# Exploring a minibinder for a putative quinol monooxygenase

The target is a putative quinol monooxygenase from Sphingomonadales.

Target sequence: MAALGKIMEEEHPHYGLIGQIIAQPGQRAALAAILTESRARMPGNFVYLVGEDTANPDALWVVELWADRQAHAASLDLPQVAAAIDRGRPLIAGFGTRAEFTPVIDAPA

Starting binder: SLADRLVDRAQRIVREVLESDDAEDIDKEIVLWLLESYLAGLPDKESPAYRIIDRLYRRIRRRLRRRRRR

The predicted pose of the binder on its target:
């Protein structure tokens, strides 16, 4: 059925981004907790991964996969995301790399 | 519509930063990060929503460059 076919086509992400956030000294774990707690239940999100950089003790990596650019933009308007940004603000020292990409879906051999 | 909500949000967050005497460079950087994401989510760069948010983005970016010169 056409509706089911459209749903199946939206099973995979079409938009990805990776960014680096630099925490204030000693605040990386607290910032990571805020970032991960606030991102549950985001429509269109496939992956939201927060990683601690192995070399820089203040750096966090955020890797995100979304259905599309619109789903990602809409998530930043969610009340819980806005609240998390407000709570995290004093813990942020800066931003590093930001890159966007189109996920490559693994095709059958 | 998503476009209407993003315009309203962008106007609100920019107003908060520009009207705050205590706004720091990191506050402006966070706003720029959000506005970049909003713009990425608006496919029609000629739309009124895109043009409004892009103007706000450039205004904040300009303010950040001036402060960094000092």
């Amino acid at each position: 059925m056409a509706a089911l076919g459209k749903i199946m086509e939206e099973e995979h992400p079409h938009y990805g981004l990776i960014g680096q956030i630099i925490a204030q000294p000693g605040q990386r774990a607290a910032l990571a907790a805020i970032l991960t707690e606030s991102r549950a239940r985001m429509p269109g999100n496939f992956v939201y991964l927060v990683g601690e950089d192995t070399a820089n003790p203040d750096a966090l990596w955020v890797v995100e996969l979304w259905a599309d650019r619109q789903a990602h933009a809409a998530s930043l308007d969610l009340p819980q995301v806005a609240a998390a940004i407000d709570r995290g603000r004093p813990l942020i020292a800066g931003f590093g790399t930001r890159a966007e990409f189109t996920p490559v879906i693994d095709a059958p051999a | 519509s998503l476009a209407d909500r993003l315009v309203d949000r962008a106007q609100r967050i920019v107003r908060e930063v520009l009207e705050s005497d205590d706004a720091e460079d990191i506050d402006k950087e966070i706003v720029l990060w959000l506005l970049e994401s909003y713009l990425a989510g608006l496919p029609d760069k000629e739309s009124p929503a895109y043009r409004i948010i892009d103007r706000l983005y450039r205004r904040i970016r300009r303010r950040l460059r001036r402060r960094r010169r000092r």

Every structure and binding effect here is a computed estimate, and none has been measured.

## Candidate 1

The first replacement is L to I at position 34, where the binder's second helix rests against target L76 and I85. The candidate is predicted to bind more tightly and becomes the parent sequence. I34 only grazes those residues, while binder Y38 gains a hydrogen bond to the backbone of target L76. Branching closer to the backbone may let the helix settle differently.

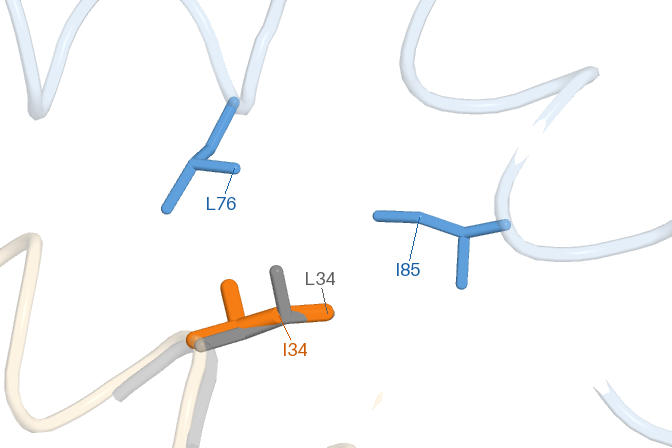
L to I at position 34 beside target L76 and I85, with the old side chain gray, the new one orange and target residues blue. These views use one predicted model apiece and draw its polar contacts as dashes; the text follows the consensus of the predictions, so the two can differ.

## Candidate 2

Four replacements come together: R to E at position 12, I to V at 26, W to M at 33 and Y to F at 38. R12 has no lasting target contact, I26 touches target I92 and F95, W33 meets L76 and R98, and Y38 lies against and hydrogen-bonds to L76.

Predicted affinity is higher, and all four carry forward. V26 keeps target I92, M33 finds F95, F38 retains L76 without the hydrogen bond, and E12 stays clear. Binder L2, L6 and I34 gain contacts with target Q70, A73 and I85, respectively. Trimmer side chains may seat both helices better, though no single replacement can take the credit.

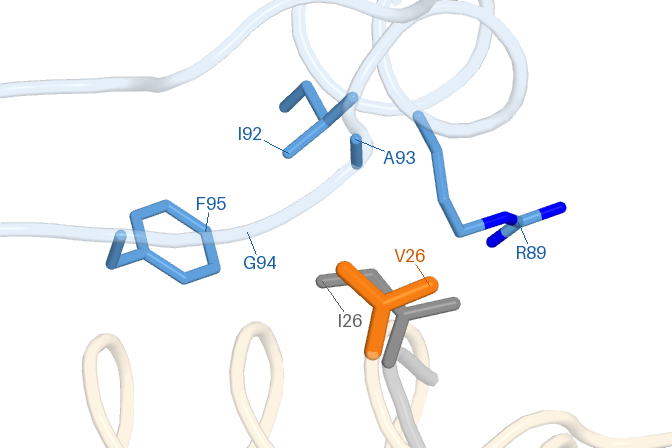
I to V at position 26, near target R89, I92 and F95.

## Candidate 3

Next is L to P at position 2, where the first helix leans on target Q70 and A74. This is a far poorer predicted binder, with no reliable placement on the target. Proline probably cannot match leucine's reach, and it may alter the start of the helix.

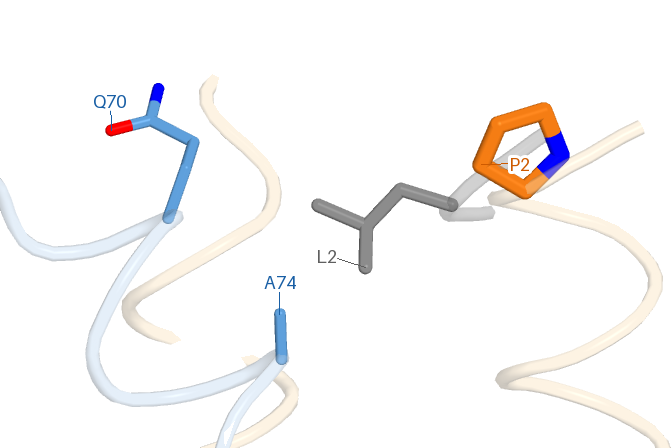
L to P at position 2, overlaid on the parent's pose beside target Q70 and A74.

## Candidate 4

The replacement is S to V at position 37, where serine brushes target H72, A73, L76 and R98. It is predicted to impair binding severely. Valine presses more firmly on H72, A73 and L76, but the added contact probably reflects crowding in a narrow gap.

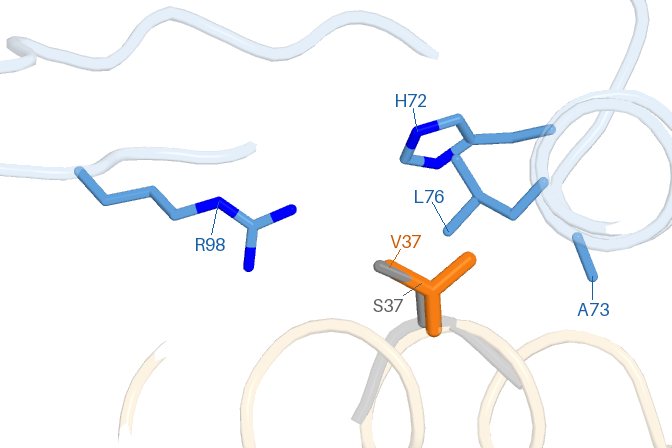
S to V at position 37, among target H72, A73, L76 and R98.

## Candidate 5

This candidate combines L to E at position 6, R to K at 9, V to I at 26 and S to I at 37. L6 touches target A73, R9 skims L76, D77 and A82, V26 meets I92, and S37 sits in the gap by H72.

It is far inferior by the score, and its binding position is uncertain. Isoleucine may crowd the gap, as valine seems to, and glutamate puts charge at a nonpolar contact, but the effects cannot be separated.

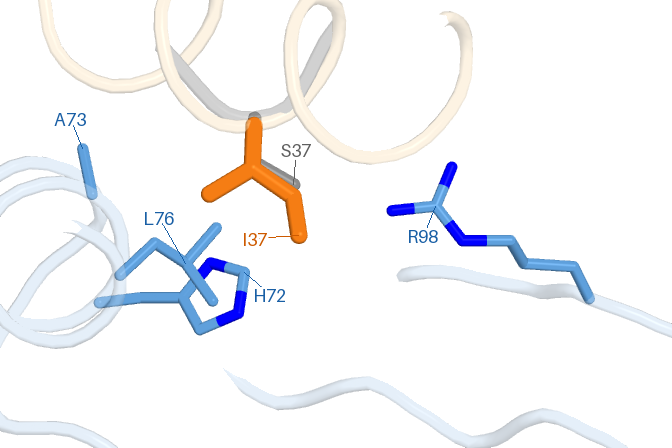
S to I at position 37, overlaid on the parent's pose near target H72, A73, L76 and R98.

## Candidate 6

Here the change is M to N at position 33, which lies against target F95. Predicted affinity is much lower. Asparagine makes only glancing contact with F95 and R98, although binder V26 picks up target A93. A short, polar side chain likely covers the aromatic ring poorly.

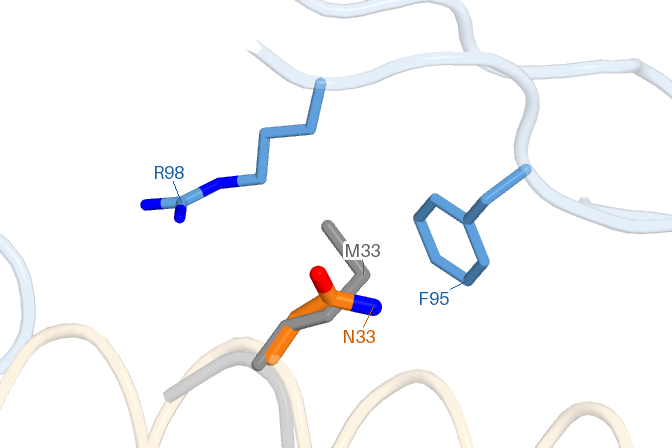
M to N at position 33, beside target F95 and R98.

## Candidate 7

The replacements are L to N at position 2, R to H at 5, D to E at 27 and P to R at 43. L2 touches target Q70 and A74, R5 and D27 form salt bridges with target D77 and R89, respectively, and the loop residue P43 grazes Q70.

The candidate is predicted to bind far more weakly, and no dependable arrangement emerges. Losing a nonpolar contact while disturbing the charge pairs could explain this, but the culprit is unknown.

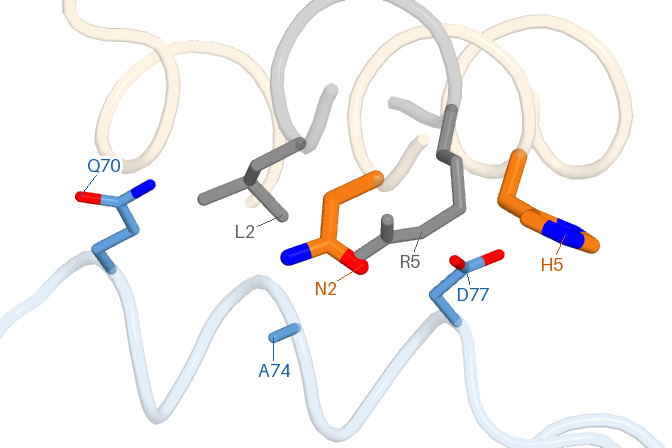
L to N at position 2 and R to H at 5, near target Q70, A74 and D77.

## Candidate 8

This set is L to A at position 2, E to D at 29, I to L at 30 and F to D at 38. L2 contacts target Q70 and A74, E29 touches F95, I30 meets R89 and F95, and F38 covers L76.

The result is a much poorer predicted binder whose placement is unresolved. Shorter side chains may lose their reach, and aspartate is an unlikely partner for the greasy L76, though no change is tested alone.

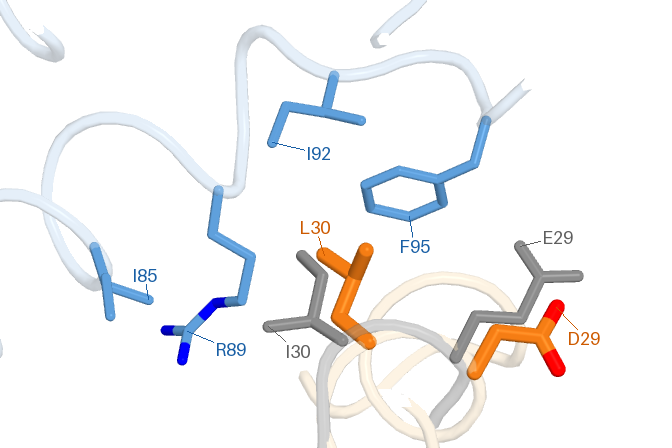
I to L at position 30 and E to D at 29, overlaid on the parent's pose near target I85, R89, I92 and F95.

## Candidate 9

The changes are D to S at position 27, I to A at 30, E to R at 36 and F to M at 38. D27 and E36 form salt bridges with target R89 and R98, respectively, I30 touches R89 and F95, and F38 meets L76.

Together they are predicted to impair binding greatly, leaving no trustworthy model of the complex. Removing both acids, putting a positive charge near R98 and shrinking position 30 may all contribute.

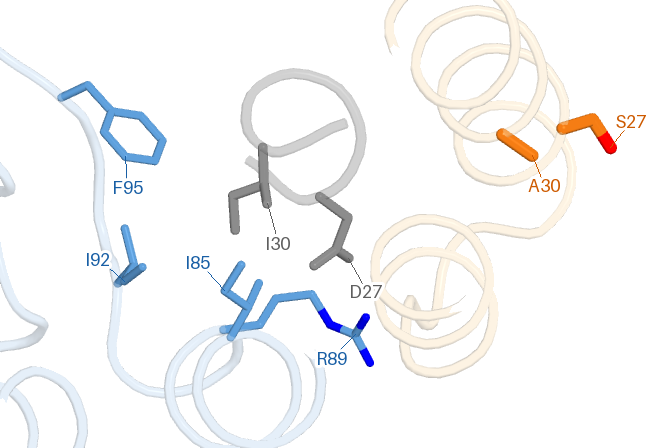
I to A at position 30 and D to S at 27, overlaid on the parent's pose near target I85, R89, I92 and F95.

## Candidate 10

Now comes R to Q at position 5, the salt-bridge partner of target D77. Predicted affinity is essentially unchanged, and the parent sequence stays. Glutamine only brushes D77, while binder M33 gains contact with target R98. The bridge appears dispensable, or the new contact offsets its loss.

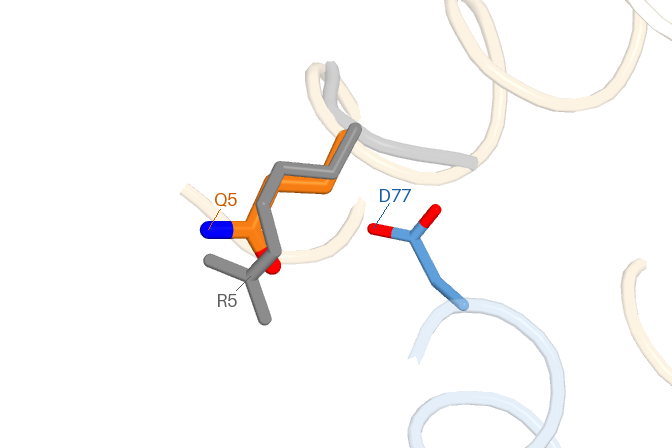
R to Q at position 5, beside target D77.

## Candidate 11

This replacement is R to E at position 9, which lightly touches target L76, D77 and A82. The candidate is predicted to bind much more weakly and cannot be placed with confidence. Despite its faint contacts, arginine may supply useful positive charge near D77, which glutamate would repel.

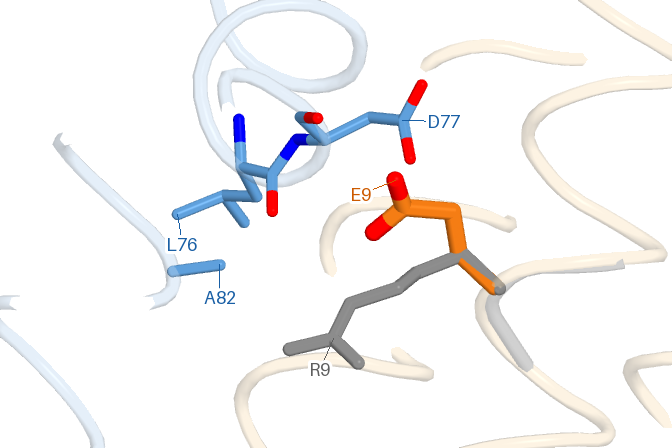
R to E at position 9, overlaid on the parent's pose near target L76, D77 and A82.

## Candidate 12

Four starting residues return: V to I at position 26, M to W at 33, I to L at 34 and F to Y at 38. In the parent sequence, these positions touch target I92, F95, I85 and L76, respectively.

The combination is inferior by the score. I26 adds target F95, W33 trades F95 for L76 and R98, L34 adds L76, and Y38 keeps L76. Broader contact evidently need not mean a better fit. Since E12 remains, the earlier gains probably owe something to these four positions as a group.

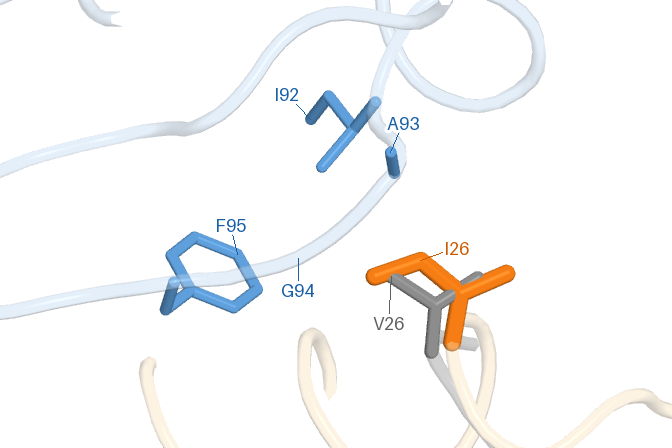
V to I at position 26, near target I92, A93, G94 and F95.

## Candidate 13

The replacement is S to G at position 37, where serine skims target H72, A73, L76 and R98. This is a better predicted binder, and it becomes the parent sequence. Glycine still brushes H72, A73 and L76, and binder M33 now reaches target R98. Glycine usually destabilizes helices, but here the extra room may allow a closer approach, consistent with valine's poor showing.

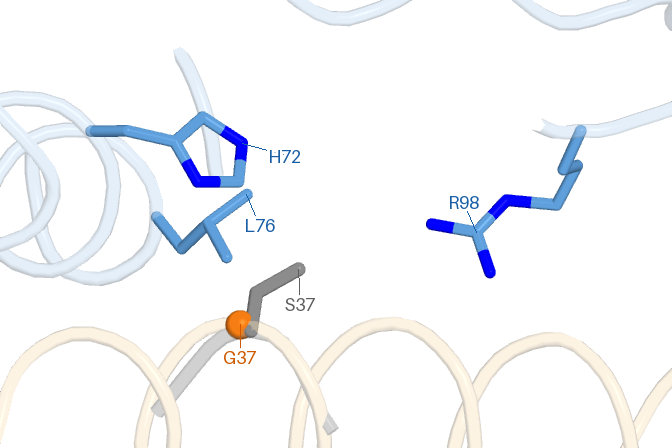
S to G at position 37, near target H72, L76 and R98.

## Candidate 14

Next is R to M at position 9, now in light contact with target D77 and A82. Predicted affinity is far lower, and the binding arrangement is uncertain. Methionine is long but neutral, so losing the positive charge may be damaging even without glutamate's repulsion.

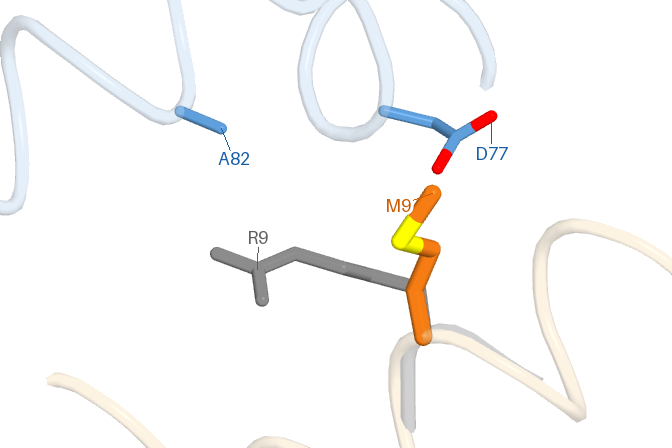
R to M at position 9, overlaid on the parent's pose near target D77 and A82.

## Candidate 15

Here the change is I to F at position 30, which nestles against target R89 and F95. The candidate is far inferior by the score. Phenylalanine keeps both and adds I85 and I92, while binder V26 gains target A93. The rigid ring may be too bulky for the helix to sit comfortably.

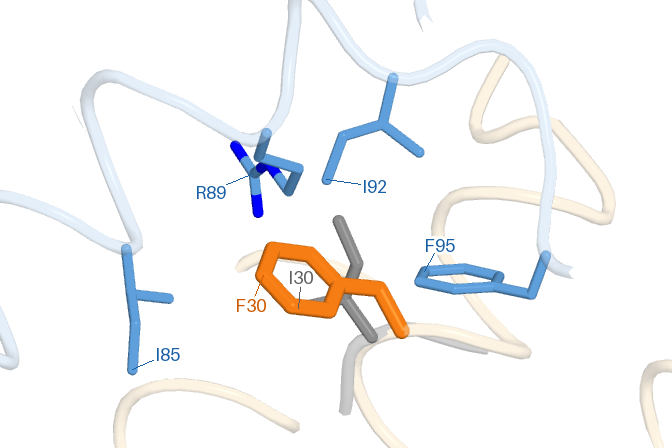
I to F at position 30, among target I85, R89, I92 and F95.

## Candidate 16

This replacement is R to Q at position 70, the binder's final residue, which has no persistent target contact. Predicted affinity stays about level, and the parent sequence is kept. Glutamine also stays clear of the target, which likely explains the indifference.

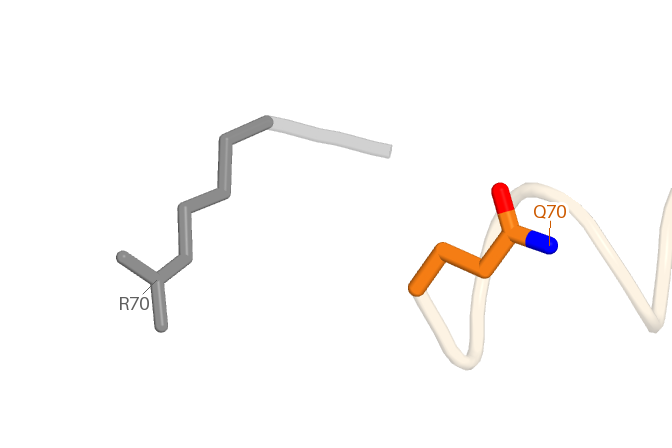
R to Q at position 70, with the parent overlaid on the new pose and no target residue close enough to draw.

## Candidate 17

The change is I to Y at position 30, again against target R89 and F95. It is predicted to impair binding sharply. Like phenylalanine, tyrosine extends the contact to I85 and I92, suggesting that ring bulk is the problem with or without a hydroxyl.

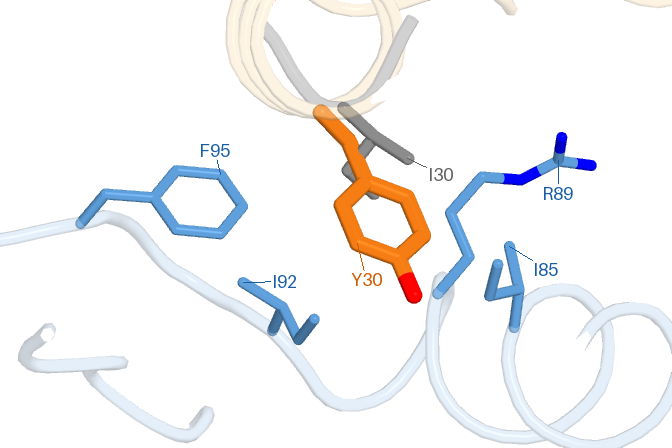
I to Y at position 30, among target I85, R89, I92 and F95.

## What the target wants

Candidate 13 is the best design, a far better predicted binder than the start, with a confidently modelled interface. It carries E12, V26, M33, I34, G37 and F38.

Final binder: SLADRLVDRAQEIVREVLESDDAEDVDKEIVLMILEGFLAGLPDKESPAYRIIDRLYRRIRRRLRRRRRR

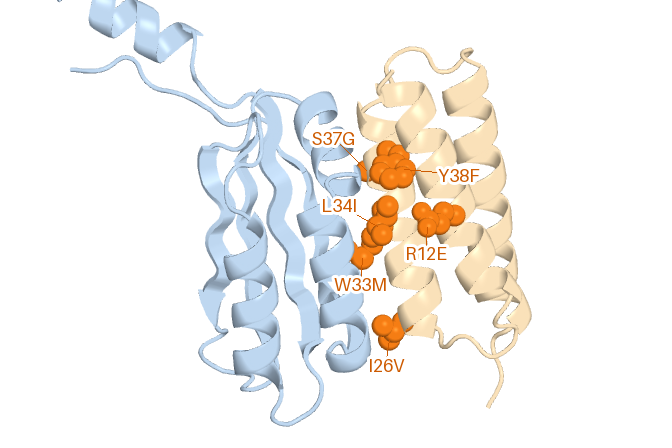
The final complex, with the target pale blue, the binder pale orange and side chains that differ from the start as orange spheres.

The predictions favor a closely fitted, largely nonpolar face. On the binder's second helix, V26 meets target I92, I30 meets R89 and F95, M33 meets F95 and R98, I34 meets I85, and F38 covers L76. Glycine leaves room at position 37. On the first helix, L2 rests on target Q70 and A74, and L6 on A73.

Charged residues complete the interface. Binder D27 and E36 pair with target R89 and R98, and E29 lies against F95, though none is tested alone. Near target D77, the predictions favor keeping arginine at position 9, while position 5 tolerates glutamine.

They disfavor proline at position 2, glutamate or methionine at 9, aromatic rings at 30, asparagine at 33 and branched side chains at 37. At positions 30 and 37 especially, a side chain that touches more of the target can make a poorer predicted binder.